Side chain swaps in a minibinder against the toxin RelE

The surface this binder covers is made of helical faces and a neighbouring stretch of strand, with tryptophans and aliphatic side chains lying among charged ones. It belongs to RelE, the toxin of a bacterial addiction module. The binder is an 86-residue helical miniprotein that meets it through helices 1 and 5. All structures and binding effects described here come from computation, and none has been observed in an experiment.

Target sequence: MRLEWTCPAINDLKSAGDYVAKDNPGAAKHMAERVWEAVEYLADYPNMGRPGRVAQTRELVISGTPFIAVYWVTGGIVQILRILHHARRWP

Starting binder: SDHKTIVLLALSGQYDELIEFLEKKGMKKLANLVKKLKKLNALEAYREGMRIVAAEKDEQVRSLARMITLVIYVMKKSEEEPRANQ

This is the structural model for those sequences.
């Protein structure tokens, strides 16, 4: 299955990295790598996340980080919608 | 993988290193894309990058070109309109 990042999701990843980098620049790189790797598994395992808070979405807890990926599957594409801190109220 | 390295370098704003990596991998179209987009402001980079994406027939190249364009756009937009609260 194809994987596609949305502009909001890329912006979320950048913002998360910037936030982490303030306290620990090496951790920001590590976090970005963990997020990328976890999200790539969704191409092979699109149902790996739980049903999301928003209808038709799913949420994947990203191991080793405080983040979740919000995504959906449409037309044979896994579309990454957001990267959010798990404690963040969303929508 | 090469895709992960490409995205991480772009997210770090390391455009010259990204160009060098792409050239070493024989990905000249993508290297030329980065060279062109790095010179442009956020809106111009998005428009030009998406024009190149739309014209690209190779699905793998098109997918990477789109990702590179979006990351560069996000990075440049951040530089042009920094948030008061980061």
């Amino acid at each position: 299955m194809r994987l596609e990042w949305t502009c909001p999701a890329i912006n979320d990843l950048k913002s998360a990295g910037d936030y982490v980098a303030k306290d620990n620049p090496g951790a920001a790189k590590h976090m970005a790598e963990r997020v990328w790797e976890a999200v790539e598994y969704l191409a092979d395992y699109p149902n790996m996340g739980r049903p999301g808070r928003v209808a038709q979405t799913r949420e994947l807890v990203i191991s080793g980080t405080p983040f979740i990926a919000v995504y959906w599957v449409t037309g044979g594409i896994v579309q990454i919608l957001r990267i959010l801190h798990h404690a963040r109220r969303w929508p | 993988s090469d895709h992960k390295t490409i995205v991480l370098l772009a997210l770090s704003g390391q455009y010259d290193e990204l160009i060098e990596f792409l050239e070493k991998k024989g990905m000249k179209k993508l290297a030329n894309l980065v060279k062109k987009l790095k010179k442009l402001n956020a809106l111009e980079a998005y428009r030009e990058g998406m024009r190149i994406v739309a014209a690209e027939k190779d699905e793998q190249v098109r997918s990477l070109a789109r990702m590179i364009t979006l990351v560069i756009y996000v990075m440049k937009k951040s530089e042009e309109e920094p948030r008061a609260n980061q």

Each round makes one or two swaps in the template, meaning the best design so far, and is judged against it. Swaps are always in the binder, and target residues are marked as RelE's or the target's.

Round 1 is M75A, which underperforms in silico. In the template, M75 on helix 5 rests against RelE K14, whose long hydrocarbon stem can suit a nonpolar neighbour. With alanine, the complex cannot be placed reliably, so there are no new contacts to read. A lone methyl group may be too short to cover the lysine. M75 stays.

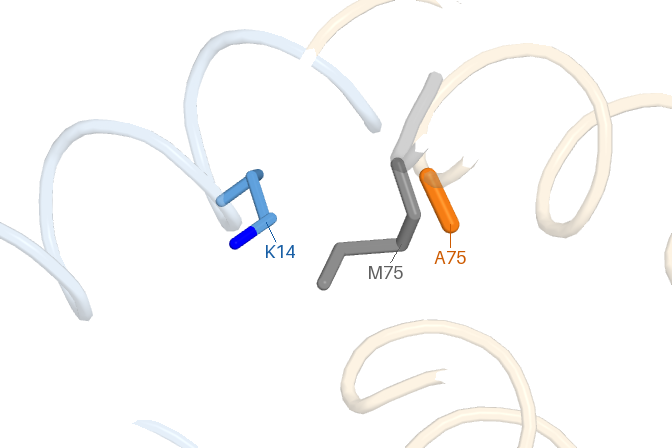
M75A beside RelE K14, with the old side chain in gray, the new one in orange and the target in blue. Here and below, any dashes link polar atoms that lie close in one sampled model; the discussion ignores those that don't recur across predictions.

Round 2 tries R83K, and the ranking is about the same. This loop position makes no lasting contact with RelE as either arginine or lysine, and the positive charge is conserved. The template is unchanged.

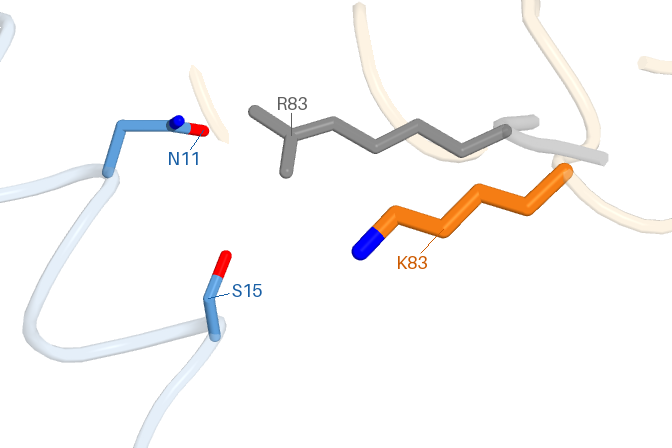
R83K, shown with RelE N11 and S15.

Round 3 combines V7G and M75F, a pair predicted to weaken binding. V7 on helix 1 normally lies against RelE W36, and M75 against RelE K14, but the variant has no dependable binding mode. Glycine removes a side chain and tends to loosen a helix, while a rigid phenyl ring may fit poorly where methionine could bend. Either or both could be responsible, and neither is kept.

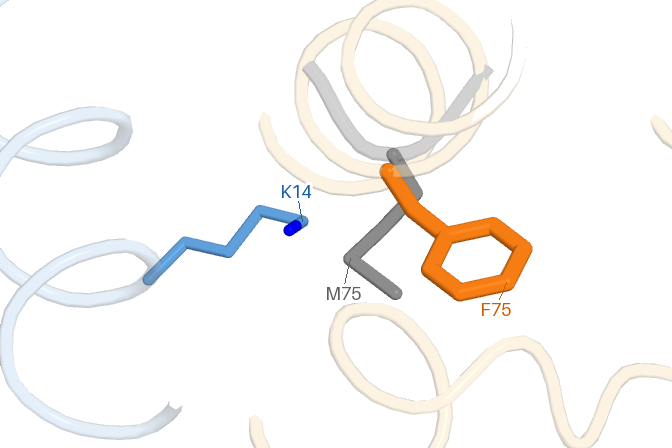
M75F near RelE K14, with the variant laid onto the earlier design's pose.

Round 4, N32R, ranks level with the template. The position is on helix 3, away from the interface, and even the longer arginine finds no steady partner on RelE. N32 remains.

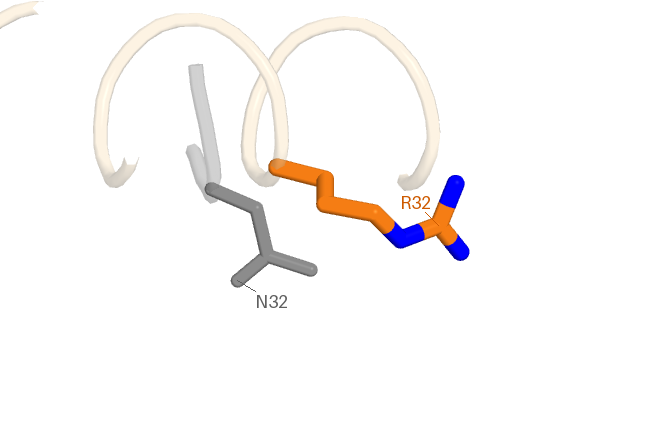
N32R, with no target residue near enough to draw.

In round 5, R66M ranks lower. R66 on helix 5 lies along RelE E4 and hydrogen bonds to the backbone of RelE W5. Methionine offers a long chain but neither a charge nor a hydrogen bond donor, and the variant's placement becomes uncertain. The likely reading is that arginine anchors the helix to the target's strand, so the polar tip matters. The template keeps R66.

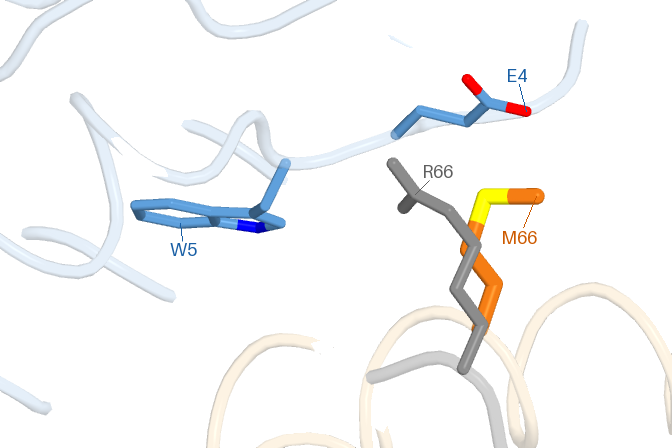
R66M alongside RelE E4 and W5.

Round 6 is H3G, which outperforms the template in silico by a wide margin. Histidine and glycine alike only graze RelE W36, so the local contacts do not explain the gain. The visible difference is nearby, where binder S1 gains a hydrogen bond to RelE E40. Perhaps glycine lets the beginning of helix 1 settle differently. H3G is carried forward.

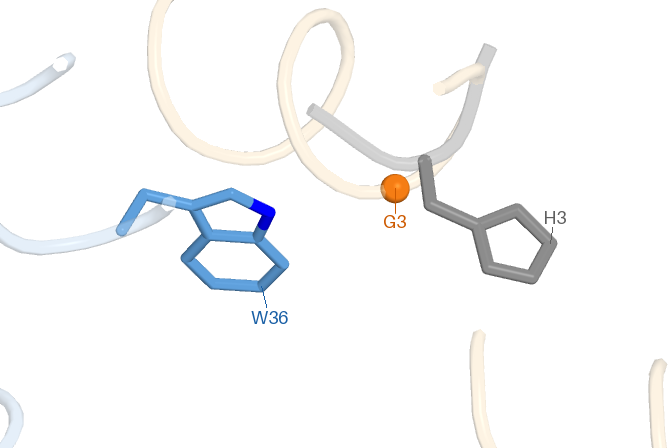
H3G next to RelE W36.

Round 7 pairs Q60D with M75V, both on helix 5, and is predicted to strengthen binding. Position 60 has no consistent target contact before or after, while valine takes over methionine's packing against RelE K14. The bond from binder S1 to RelE E40 disappears, as does the packing of binder S78 on RelE K14, so the contacts offer no clear reason for the improvement. Neither swap can be credited alone, though valine seems to supply enough bulk at a position where alanine may not. Both enter the template.

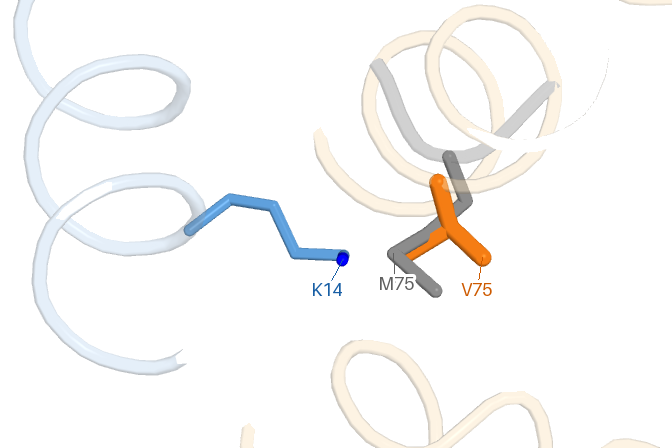
M75V beside RelE K14.

With V7F in round 8, the design ranks far higher. Valine reaches only RelE W36, whereas phenylalanine spans the target's W5, L13 and W36. Helix 5 contacts shift too: binder M67 leaves RelE W5 and I10, binder L70 leaves RelE I10, and binder V74 picks up RelE C7. The ring probably fills a hydrophobic hollow that valine leaves partly open, with aromatic packing that outweighs those losses. F7 joins the template.

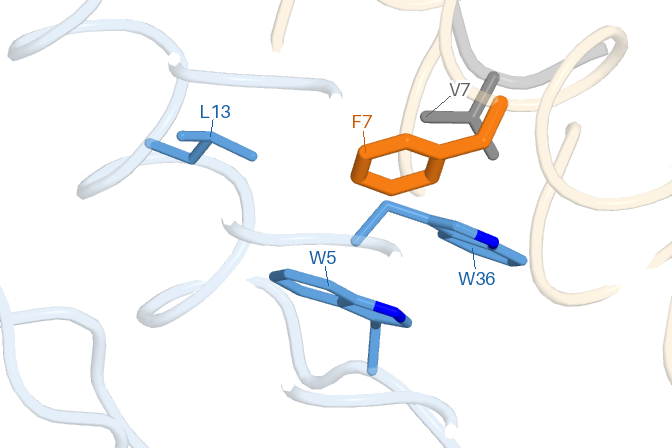
V7F with RelE W5, L13 and W36.

Round 9 brings S78D, and predicted binding hardly moves. The serine on helix 5 now only brushes RelE K14. Aspartate forms a salt bridge with that lysine but also comes close to the negative charge of RelE D18. Attraction and repulsion may cancel, which is a reason to check the neighbours of any new salt bridge. S78 stays.

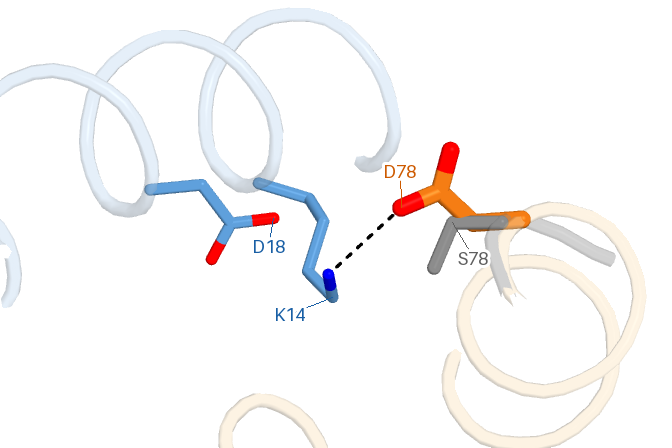
S78D with RelE K14 and D18.

Round 10, L70I, performs on a par with the template in silico. Leucine on helix 5 touches RelE C7, and isoleucine touches both C7 and I10 of the target. Binder F7 also gains RelE I10, while binder V74 loses RelE C7. This looks like a redistribution of similar hydrophobic packing, and L70 is retained.

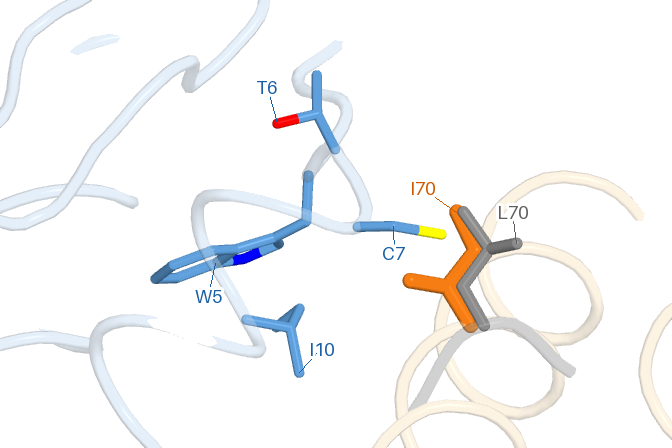
L70I among RelE W5, T6, C7 and I10.

Round 11 makes Y73F and A84K together, with no real change in rank. Either ring at position 73 on helix 5 sits against RelE C7, which suggests the tyrosine hydroxyl adds little. Position 84 is in a loop and holds no steady contact in either form. Neither swap is taken up.

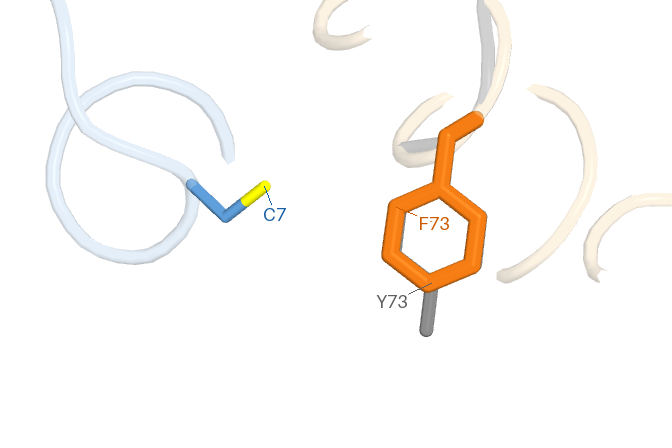
Y73F beside RelE C7.

In round 12, N85R leaves predicted binding about where it is. Neither asparagine nor arginine engages RelE consistently from this loop, so the extra charge appears to go unused. The template stands.

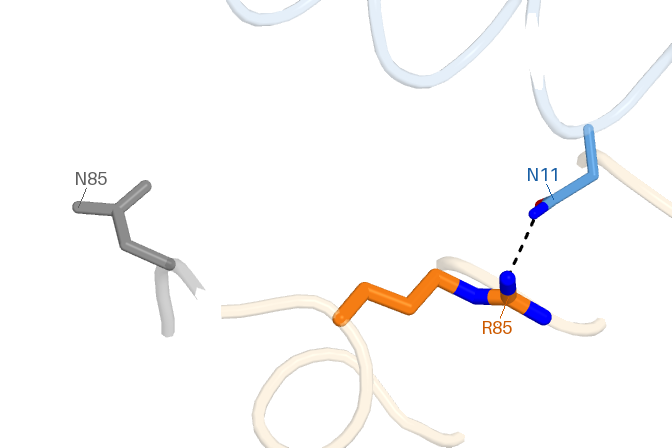
N85R with RelE N11, the old binder laid onto the new pose.

Round 13 is L11I, and it ranks alongside the template. Both isomers reach from helix 1 to RelE L13 and K14. With size and hydrophobicity conserved, the position of the branch seems unimportant here. L11 remains.

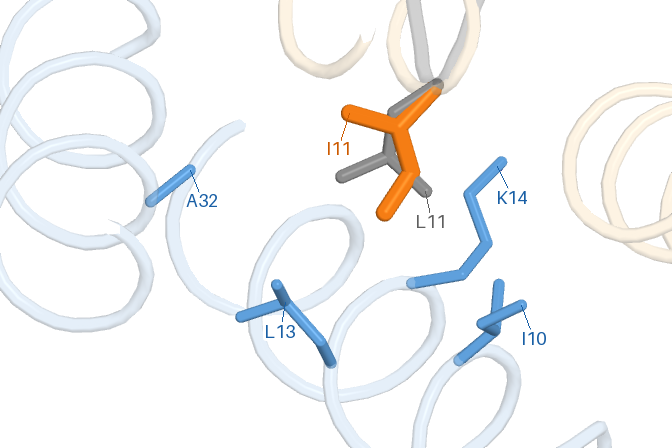
L11I with RelE I10, L13, K14 and A32.

Round 14 combines L8M and V71M, and the variant underperforms heavily in silico. In the template, L8 on helix 1 fits against RelE A32 and E33, and V71 on helix 5 against RelE I10. The double methionine variant yields no trustworthy arrangement of the complex. Longer, more flexible chains may disturb places suited to compact branched ones, but the effect cannot be assigned to either swap. Both are dropped.

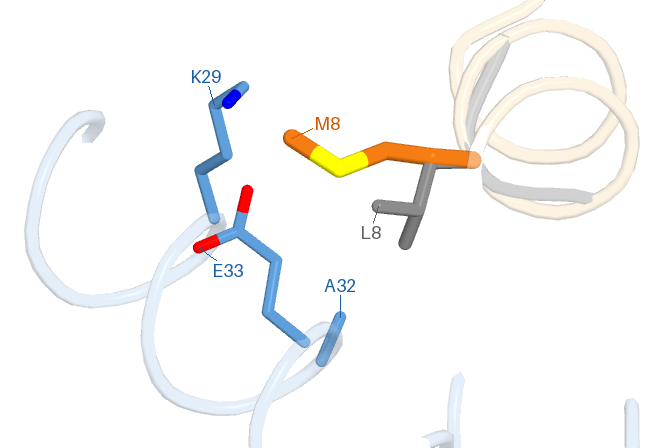
L8M near RelE K29, A32 and E33, with the variant laid onto the earlier design's pose.

Round 15, K4M, is predicted to be roughly neutral for binding. Lysine on helix 1 lies across RelE W36 and forms a salt bridge with RelE E37. Methionine gives up the bridge, keeps the tryptophan contact and adds packing against RelE E33. The new packing may compensate, or the bridge may contribute little. K4 stays.

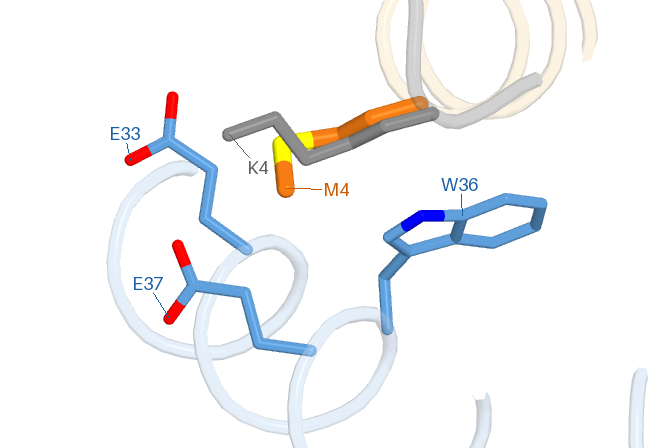
K4M with RelE E33, W36 and E37.

Round 16 tries E59Q, which ranks about even. Glutamate on helix 5 forms a salt bridge with RelE R2, whereas glutamine makes only glancing contact. The ion pair seems dispensable, as is common when water competes for both charges. E59 is retained.

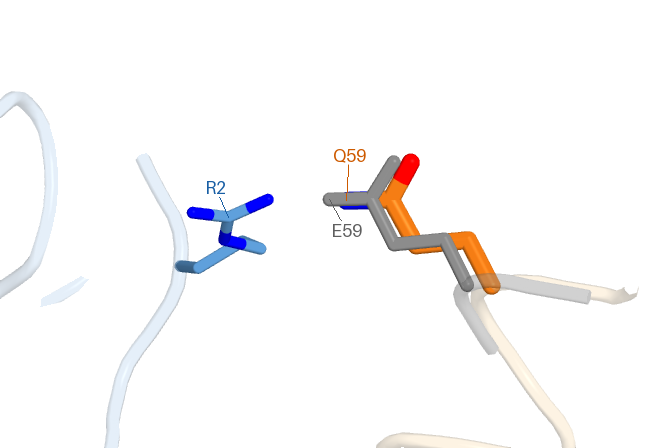
E59Q beside RelE R2.

The best design overall is the template from round 8, which carries H3G, V7F, Q60D and M75V and ranks far higher than the start. Its interface is modelled with confidence.

Final binder: SDGKTIFLLALSGQYDELIEFLEKKGMKKLANLVKKLKKLNALEAYREGMRIVAAEKDEDVRSLARMITLVIYVVKKSEEEPRANQ

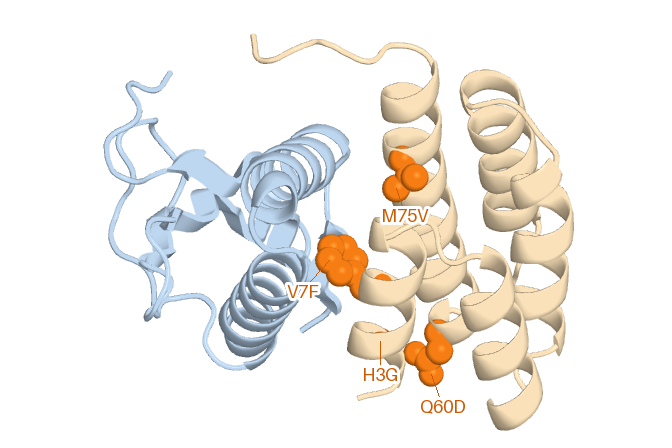
The whole final complex, with RelE in pale blue, the binder in pale orange and the side chains that differ from the start as orange spheres.

Against this face of RelE, the predictions favor a hydrophobic interface shared between two helices, with a polar anchor at the strand. On helix 1, they prefer phenylalanine at position 7, reaching the target's W5, L13 and W36, and glycine over histidine at position 3, for reasons that remain unclear. On helix 5, they favor arginine at 66, which in the final design pairs with RelE E4 and bonds to the backbone of RelE W5. Position 75 appears to need a moderately sized nonpolar side chain against RelE K14, with valine ranking best when accompanied by D60.

The surrounding packing comes from binder L8, L11, M67, L70, V71, Y73 and V74, although M67 and V74 are untested. Leucine or isoleucine serves at 11 and 70, and tyrosine or phenylalanine at 73. The predictions argue against alanine at 75, methionine at 66, G7 combined with F75, and methionines at 8 and 71 together. They show little response to adding or removing salt bridges at 4, 59 and 78, or to the swaps on helix 3 and in the C-terminal loop.